# Binder design against a Bclasvirinae minor tail protein

Target, a minor tail protein from Bclasvirinae: MASYDYALGFDAWTGPVEKLPPQPMEPLPPGPDATTDEQDRHVRALADHTDAKRKYEAELRKLTADDANWTEQRTPLGQNKAEAQEKVDEFAALHETNPLVKNVGLYRTPVVKWELVSD

Starting binder, the first parent: MKSPVELLKELKKKIENNEISKDEGEKIFKEIEKEAKKQGMDPSLFKMFAIVMKLYMRLYFRNQ

Here is the predicted structure of the unmutated complex.
């Protein structure tokens, strides 16, 4: 019978982030009494934001493409798979939109079995 | 009473929405760490949440 030690794991970006352009911020919606001009300005602001976000995400992908700057993180969760998965599910929502974290999930390794050395 | 995970999610949303400064975010994070210890959260598990949250803060506050 194979037994496993389970772990919560992910890869974390440990490289630089200072070269990224400013984080684009979504424009606030106009109020319920907004004039036609105010509504038109908001539409244009949304278009500009979409373009800025696309450029920002492209730079982020380029920055984080270097595999050497991703570091493996693991924390043990015991040998009960269902209990370990529950902890992973609780963790998952926190990293949902974090581009500096990837490969989040449940990991396992066979339980270590020591053998007496004979020779 | 909110769990440490719920508190971290609220902090994340405030950061994403540009509602807090770096200093405010760091203060809130330290309060969440104290609450996690009080509620008996496994320190090794909290460390993993902390790593993710600190990366998030580093990204969003890199120019502060």
């Amino acid at each position: 019978m194979a037994s496993y030690d389970y772990a919560l794991g992910f890869d974390a970006w440990t490289g630089p982030v200072e070269k990224l352009p400013p984080q684009p911020m979504e424009p606030l919606p106009p109020g319920p009494d907004a004039t036609t001009d105010e509504q038109d300005r908001h539409v244009r602001a949304l278009a500009d934001h979409t373009d800025a976000k696309r450029k920002y995400e492209a730079e982020l992908r380029k920055l984080t493409a270097d595999d050497a700057n991703w570091t493996e993180q693991r924390t043990p969760l015991g040998q009960n798979k269902a209990e370990a998965q529950e902890k992973v599910d609780e963790f998952a929502a926190l990293h949902e939109t974090n581009p500096l974290v990837k490969n989040v999930g449940l990991y396992r390794t066979p339980v270590v079995k020591w053998e007496l050395v004979s020779d | 009473m909110k769990s440490p995970v719920e508190l971290l999610k609220e902090l994340k949303k405030k950061i994403e929405n540009n509602e807090i400064s770096k200093d405010e975010g760091e203060k809130i994070f330290k309060e969440i760490e104290k609450e996690a210890k009080k509620q008996g959260m496994d320190p090794s598990l909290f460390k993993m949440f902390a790593i993710v949250m600190k990366l998030y803060m580093r990204l969003y506050f890199r120019n502060q």

Every structure and every outcome below is computed; none of it comes from a laboratory measurement.

## K9->Y

Problem: Does K9->Y, in the binder's helix 1, strengthen how the binder holds onto the target?

Solution: No, binding is predicted to get much weaker, so the parent stays. K9 only grazes target A93 and L94, while Y9 lies firmly against L94. Meanwhile, helix 3 loses contacts: M48 with target L8, and I51 with target F10 and Q73. Perhaps the bulky ring gains less at L94 than those losses cost.

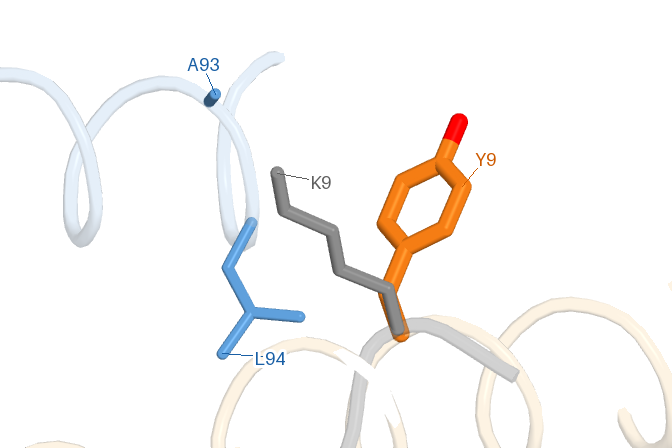
Close-up of K9->Y, with the old side chain gray, the new one orange, and target residues A93 and L94 blue. In every panel, a dashed line is a polar contact in that particular model; a bond that most other predictions lack is treated as absent in the text.

## F49->Y

Problem: Could F49->Y, in helix 3, cost the binder some of its grip on the target?

Solution: No, the predicted grip tightens, and this mutant becomes the parent. F49 sits against target F91 and L94. Y49 keeps both contacts and adds a hydrogen bond to the backbone of F91, although E16 loses its bond to target T97. Tyrosine probably helps by pairing an aromatic ring with a polar hydroxyl.

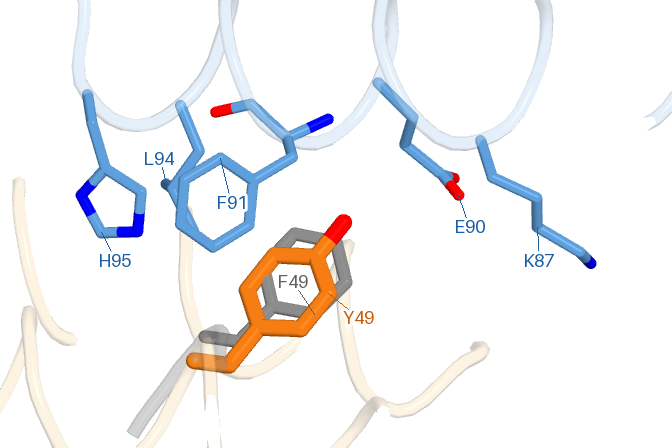
Close-up of F49->Y with target residues K87, E90, F91, L94 and H95.

## I51->K / L55->A / Y56->L

Problem: Can the I51->K / L55->A / Y56->L variant, changed at three helix 3 positions, out-bind the parent?

Solution: No, it is predicted to fall short, and the parent stays. K51 swaps I51's contact with target Q73 for a hydrogen bond. A55 loses L55's hold on target A12 and only skims L100, while L56 still meets N98. Y49 also loses its bond to the F91 backbone. Alanine's small size may leave the L55 site underfilled, but the three substitutions cannot be separated.

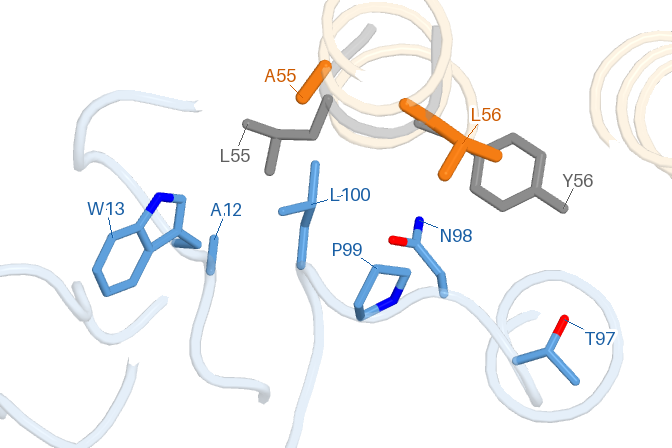
Close-up of L55->A and Y56->L with target residues A12, W13, T97, N98, P99 and L100.

## Y49->W / R58->L

Problem: Does Y49->W / R58->L, both in helix 3, strengthen how the binder holds onto the target?

Solution: No, predicted binding gets much weaker, and the parent is kept. Y49 touches target F91 and L94 and bonds to the F91 backbone; R58 lies along target V17. In the mutant, neither new side chain is placed reliably, so its contacts can't be read. Tryptophan's extra bulk is a possible cause, but R58->L changes too.

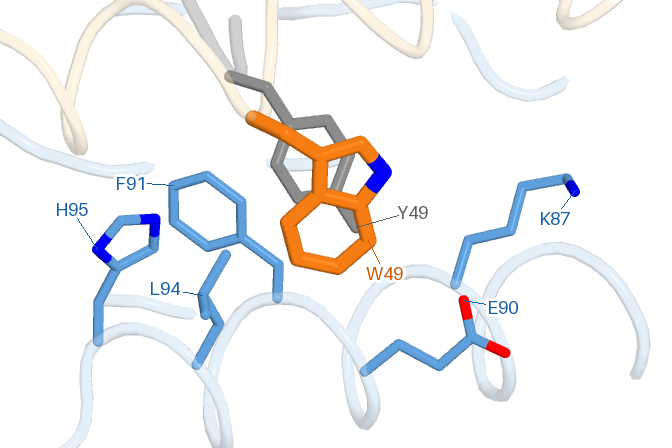
Close-up of Y49->W with target residues K87, E90, F91, L94 and H95.

## I51->E

Problem: Could I51->E, in helix 3, cost the binder some of its grip on the target?

Solution: Yes, the grip is predicted to loosen greatly, and the parent stays. I51 rests on target Q73, but E51 finds no lasting partner. Y49 loses its bond to the F91 backbone, V52 its contact with F91, and R62 its contact with target V17. New contacts from E16 to T97 and L59 to L20 don't make up for this. A charged side chain probably suits this spot less than an apolar one.

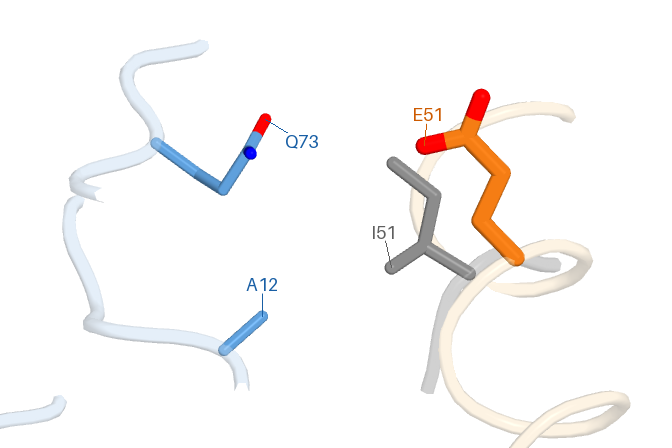
Close-up of I51->E with target residues A12 and Q73.

## V52->I

Problem: Can the V52->I variant, altered in the middle of helix 3, out-bind the parent?

Solution: No, it is predicted to fall far short, and the parent remains. V52 touches target F10, F91, H95 and V101. I52 cannot be placed with confidence, so the model shows no clear replacement for those contacts. The one added carbon may be more than this crowded position accepts.

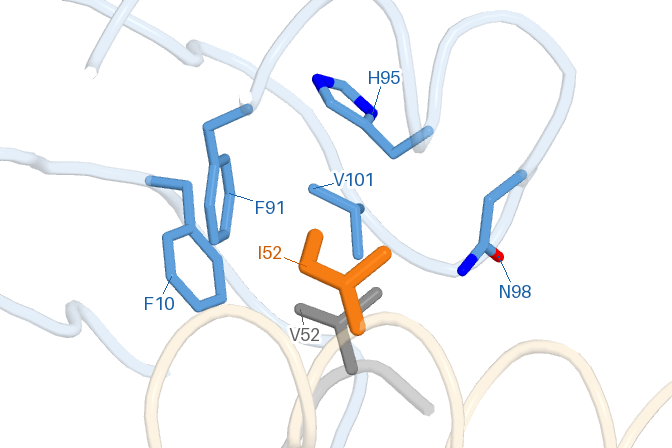
Close-up of V52->I with target residues F10, F91, H95, N98 and V101.

## V5->T / S44->T / V52->L

Problem: Does V5->T / S44->T / V52->L, with one change in helix 1 and two in helix 3, strengthen how the binder holds onto the target?

Solution: No, binding is predicted to be much weaker, and the parent stays. V5 leans on target E90, S44 just brushes T75, and V52 meets F10, F91, H95 and V101. None of the three replacements is confidently positioned. Leucine is larger than valine, so crowding at 52 is again plausible, though the drop can't be assigned to one substitution.

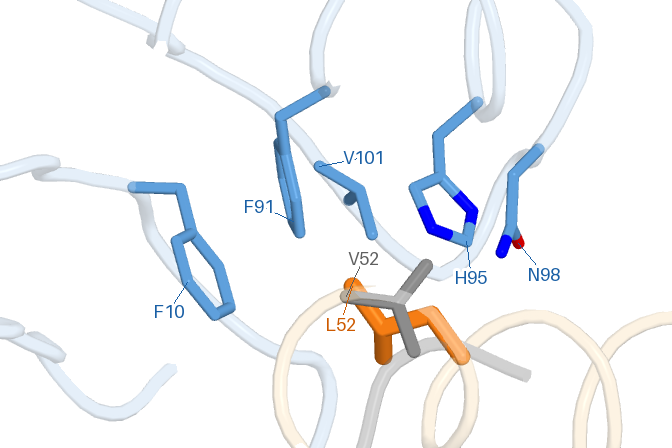
Close-up of V52->L with target residues F10, F91, H95, N98 and V101.

## V5->Y / D42->Q / Y56->N

Problem: Could V5->Y / D42->Q / Y56->N, spread over helix 1, a loop and helix 3, cost the binder some of its grip on the target?

Solution: No, the predicted grip stays about as before, and the parent is kept. Y5 holds target E90 and adds L94, Q42 bonds to the backbone of P76, and N56 replaces Y56's contact with N98 by a hydrogen bond. Against that, L8 lets go of L94 and K12 loses its bond to T97. These gains and losses may roughly cancel.

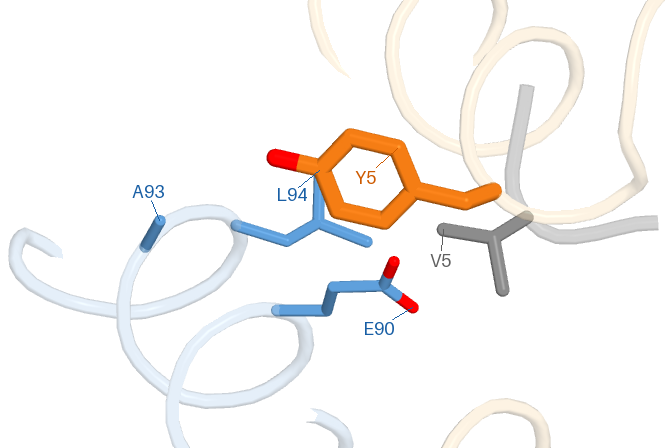
Close-up of V5->Y with target residues E90, A93 and L94.

## K12->Y / Y60->R

Problem: Can the K12->Y / Y60->R variant, changed in helices 1 and 3, out-bind the parent?

Solution: Yes, it is predicted to, and it becomes the parent. K12 touches target L94 and bonds to its backbone and to T97; Y12 keeps only the contact with L94. Y60 lies against target Q23, whereas R60 hydrogen-bonds to it. Binder L55 also reaches W13, and L59 reaches L20. Arginine's polar end plausibly suits polar Q23, but the pair shares the credit.

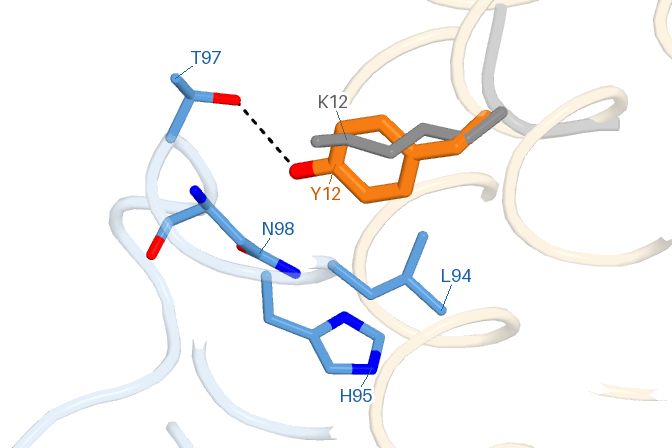
Close-up of K12->Y with target residues L94, H95, T97 and N98.

## Y56->L / R60->K

Problem: Does Y56->L / R60->K, both in helix 3, strengthen how the binder holds onto the target?

Solution: No, predicted binding stays roughly where it was, so the parent is retained. L56 meets target N98 more lightly than Y56 did, while K60 keeps the hydrogen bond to Q23. Nearby, L55 moves from target W13 to A12. Lysine, like arginine, is positively charged and polar, which may explain why Q23 accepts either.

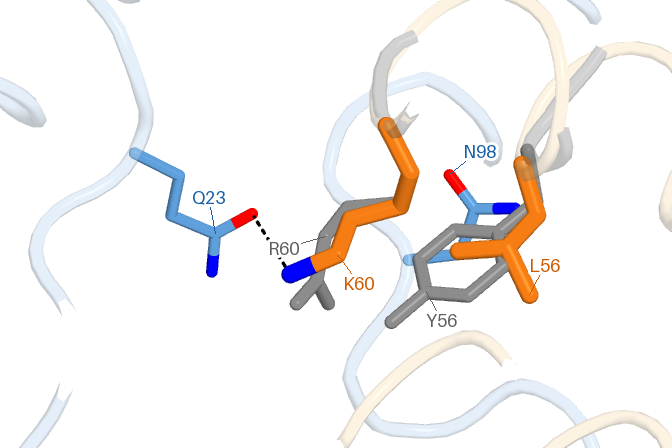
Close-up of Y56->L and R60->K with target residues Q23 and N98.

## R60->K

Problem: Could R60->K alone cost the binder some of its grip on the target?

Solution: No, the grip is predicted to hold level, and the parent stays. This time K60 only skims target Q23, without R60's hydrogen bond, and L55 again trades W13 for A12. The bond to Q23 therefore seems to add little by itself.

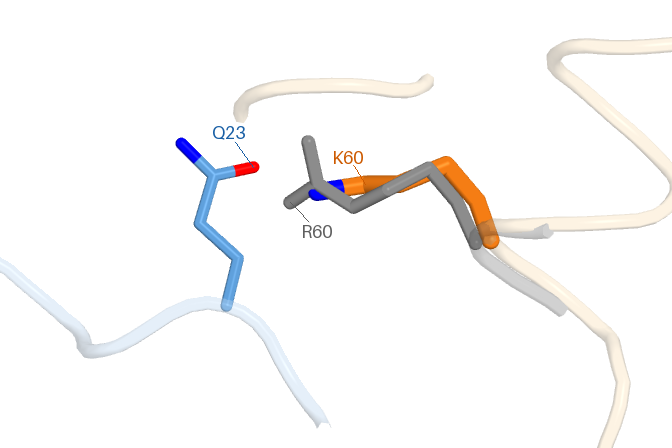
Close-up of R60->K with target residue Q23.

## M48->G / R60->K

Problem: Can the M48->G / R60->K variant, both substitutions in helix 3, out-bind the parent?

Solution: No, it is predicted to tie, and the parent stays. M48 covers target L8, F10, T75 and F91; G48, with no side chain to speak of, lightly meets the last three. K60 loses the bond to Q23. Elsewhere, L45 reaches T75, Y49 reaches H95, and V52's backbone bonds to N98. Those new contacts may offset the missing bulk.

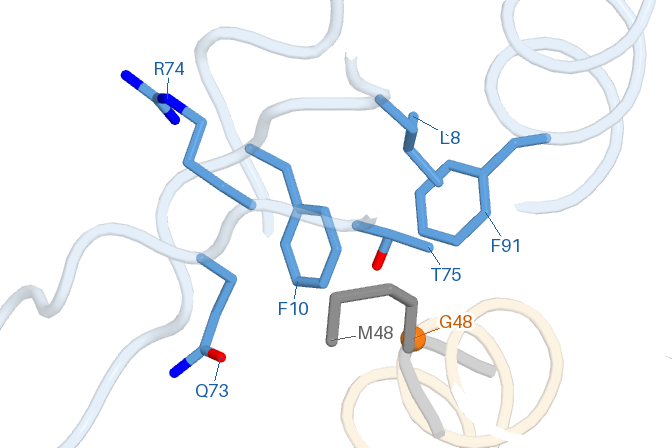
Close-up of M48->G with target residues L8, F10, Q73, R74, T75 and F91.

## Y56->L

Problem: Does Y56->L alone strengthen how the binder holds onto the target?

Solution: No, binding is predicted to stay about the same, and the parent is kept. Y56 rests on target N98, while L56 makes only slight contact with it. L55 exchanges W13 for A12. The tyrosine ring appears dispensable here.

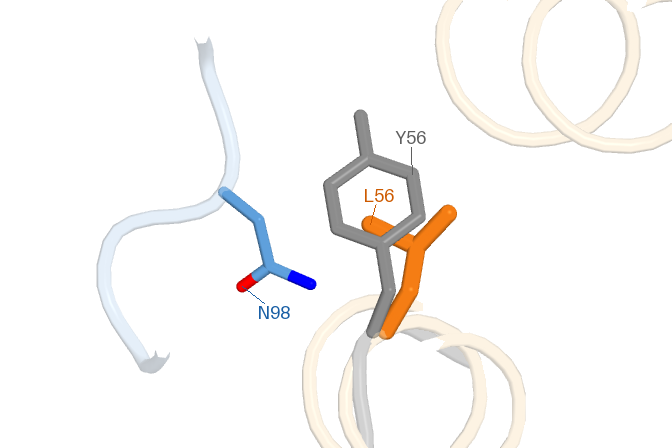
Close-up of Y56->L with target residue N98.

## V5->I / Y49->L

Problem: Could V5->I / Y49->L, in helices 1 and 3, cost the binder some of its grip on the target?

Solution: Yes, the grip is predicted to loosen greatly, so the parent stays. I5 only skims target E90 and L94, where V5 sat firmly on E90. L49 keeps F91 but loses L94 and the hydrogen bond to the F91 backbone. Leucine has neither ring nor hydroxyl, a likely handicap, though V5->I may contribute.

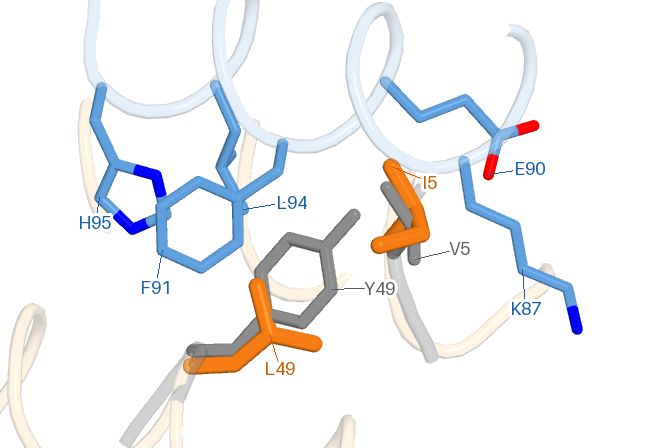
Close-up of V5->I and Y49->L with target residues K87, E90, F91, L94 and H95.

## L55->I

Problem: Can the L55->I variant, altered in helix 3, out-bind the parent?

Solution: No, it is predicted to tie, and the parent stays. L55 touches target W13 and L100; I55 keeps only L100. L59 also leaves P99, while Y49 gains H95. The two side chains are equally apolar and alike in size, which may be why little changes.

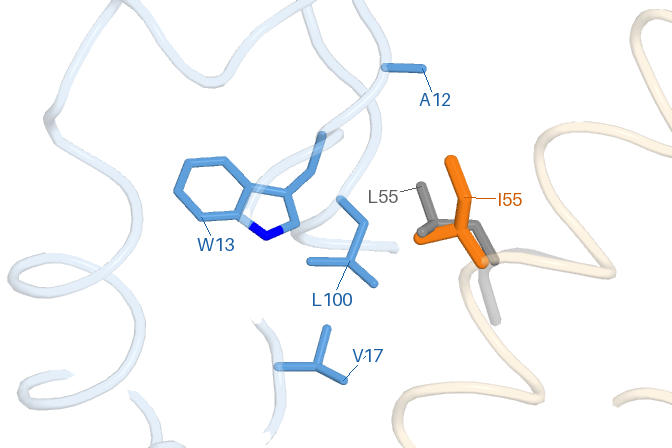
Close-up of L55->I with target residues A12, W13, V17 and L100.

## S21->N / V52->A / Y56->L

Problem: Does S21->N / V52->A / Y56->L, one loop change and two in helix 3, strengthen how the binder holds onto the target?

Solution: Yes, predicted binding is stronger, and this mutant becomes the parent. V52 touches target F10, F91, H95 and V101; A52 keeps F91 and H95, and its backbone bonds to N98. L56 still meets N98, and Y12 now does too. Residue 21 has no steady target contact before or after. The smaller alanine may relieve crowding, but the substitutions came together.

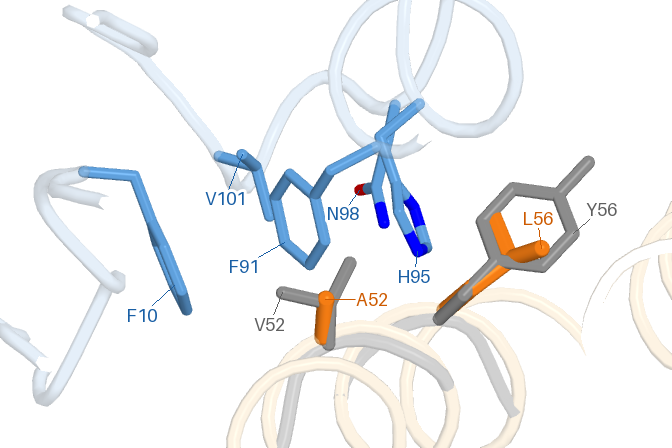
Close-up of V52->A and Y56->L with target residues F10, F91, H95, N98 and V101.

## E16->D / M48->Q / R58->L

Problem: Could E16->D / M48->Q / R58->L, one change in helix 1 and two in helix 3, cost the binder some of its grip on the target?

Solution: No, the grip is predicted to stay level, and the parent is kept. D16 grazes target T97 instead of Q23. Q48 gives up Q73 but adds a hydrogen bond to T75, and L58 still covers V17. S44's backbone bond to T75 disappears, while R62 gains one to the backbone of E18. Polar Q48 may partly repay what it loses, but the set can't be untangled.

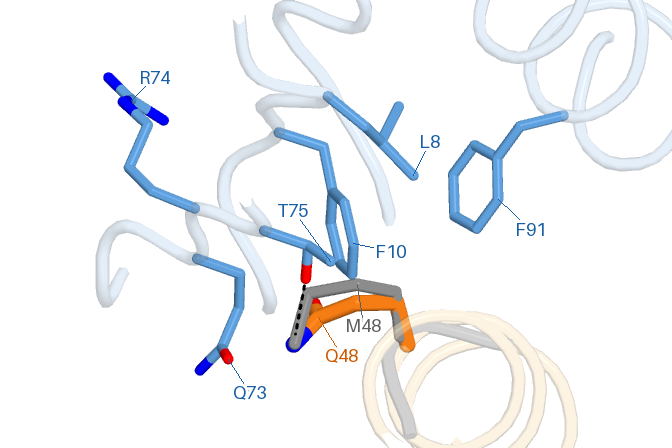
Close-up of M48->Q with target residues L8, F10, Q73, R74, T75 and F91.

## Y12->W / L56->D

Problem: Can the Y12->W / L56->D variant, changed in helices 1 and 3, out-bind the parent?

Solution: No, it is predicted to fall far short, and the parent stands. Y12 touches target L94, H95 and N98 and bonds to T97 and the N98 backbone; L56 rests on N98. Neither new side chain is reliably placed. Tryptophan lacks tyrosine's hydroxyl and aspartate brings a charge, but the contacts can't show which matters more.

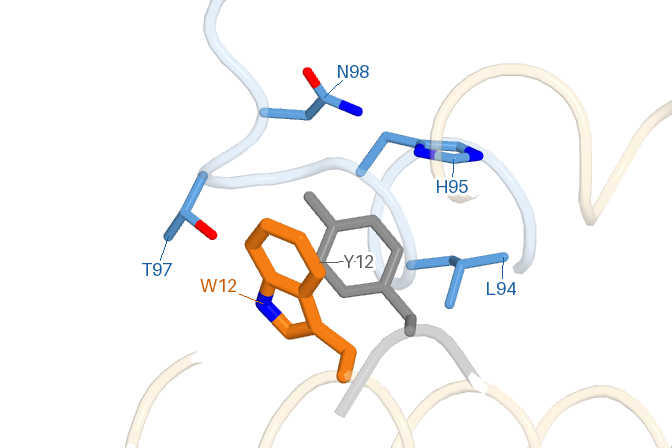
Close-up of Y12->W with target residues L94, H95, T97 and N98.

## The final design

The best design is the S21->N / V52->A / Y56->L mutant, which also carries F49->Y, K12->Y and Y60->R. It is predicted to bind far better than the starting binder.

Final binder: MKSPVELLKELYKKIENNEINKDEGEKIFKEIEKEAKKQGMDPSLFKMYAIAMKLLMRLRFRNQ

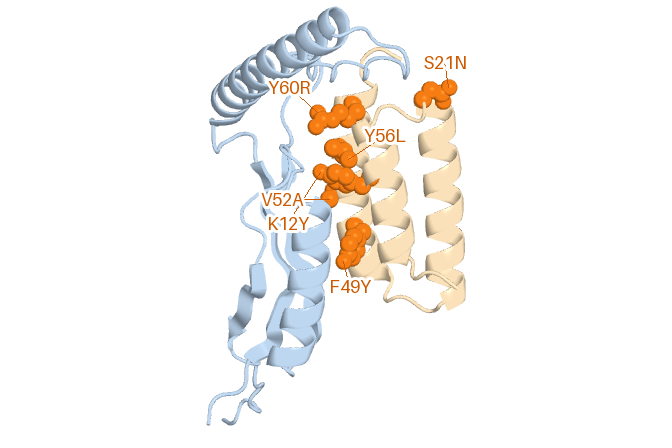
The whole final complex, target pale blue and binder pale orange, with the side chains that differ from the start as orange spheres.

## What this target wants from a binder

The predictions favor a binder whose helix 3 carries most of the interface, with helix 1 alongside. Position 49 wants tyrosine, facing target F91 and L94: it beats phenylalanine directly, while tryptophan and leucine appear only in failing combinations. Position 52 wants a small side chain near F91 and H95. Isoleucine fails alone and leucine fails in company, whereas alanine belongs to a winning set. Position 51 should stay apolar beside F10 and Q73; glutamate fails alone, and lysine sits in a weaker mutant.

In helix 1, tyrosine at 12 is favored near L94, T97 and N98, though it arrived with Y60->R, and tryptophan was tried only beside L56->D. Lysine at 9 is better left alone than replaced by tyrosine.

Other positions look forgiving. Position 60 takes arginine or lysine near Q23, position 55 takes leucine or isoleucine against L100, and position 56 takes tyrosine or leucine by N98. Position 48 tolerates glycine or glutamine, at least in the combinations tried. The main things to avoid are extra bulk at 52, charge at 51, and the loss of tyrosine at 49.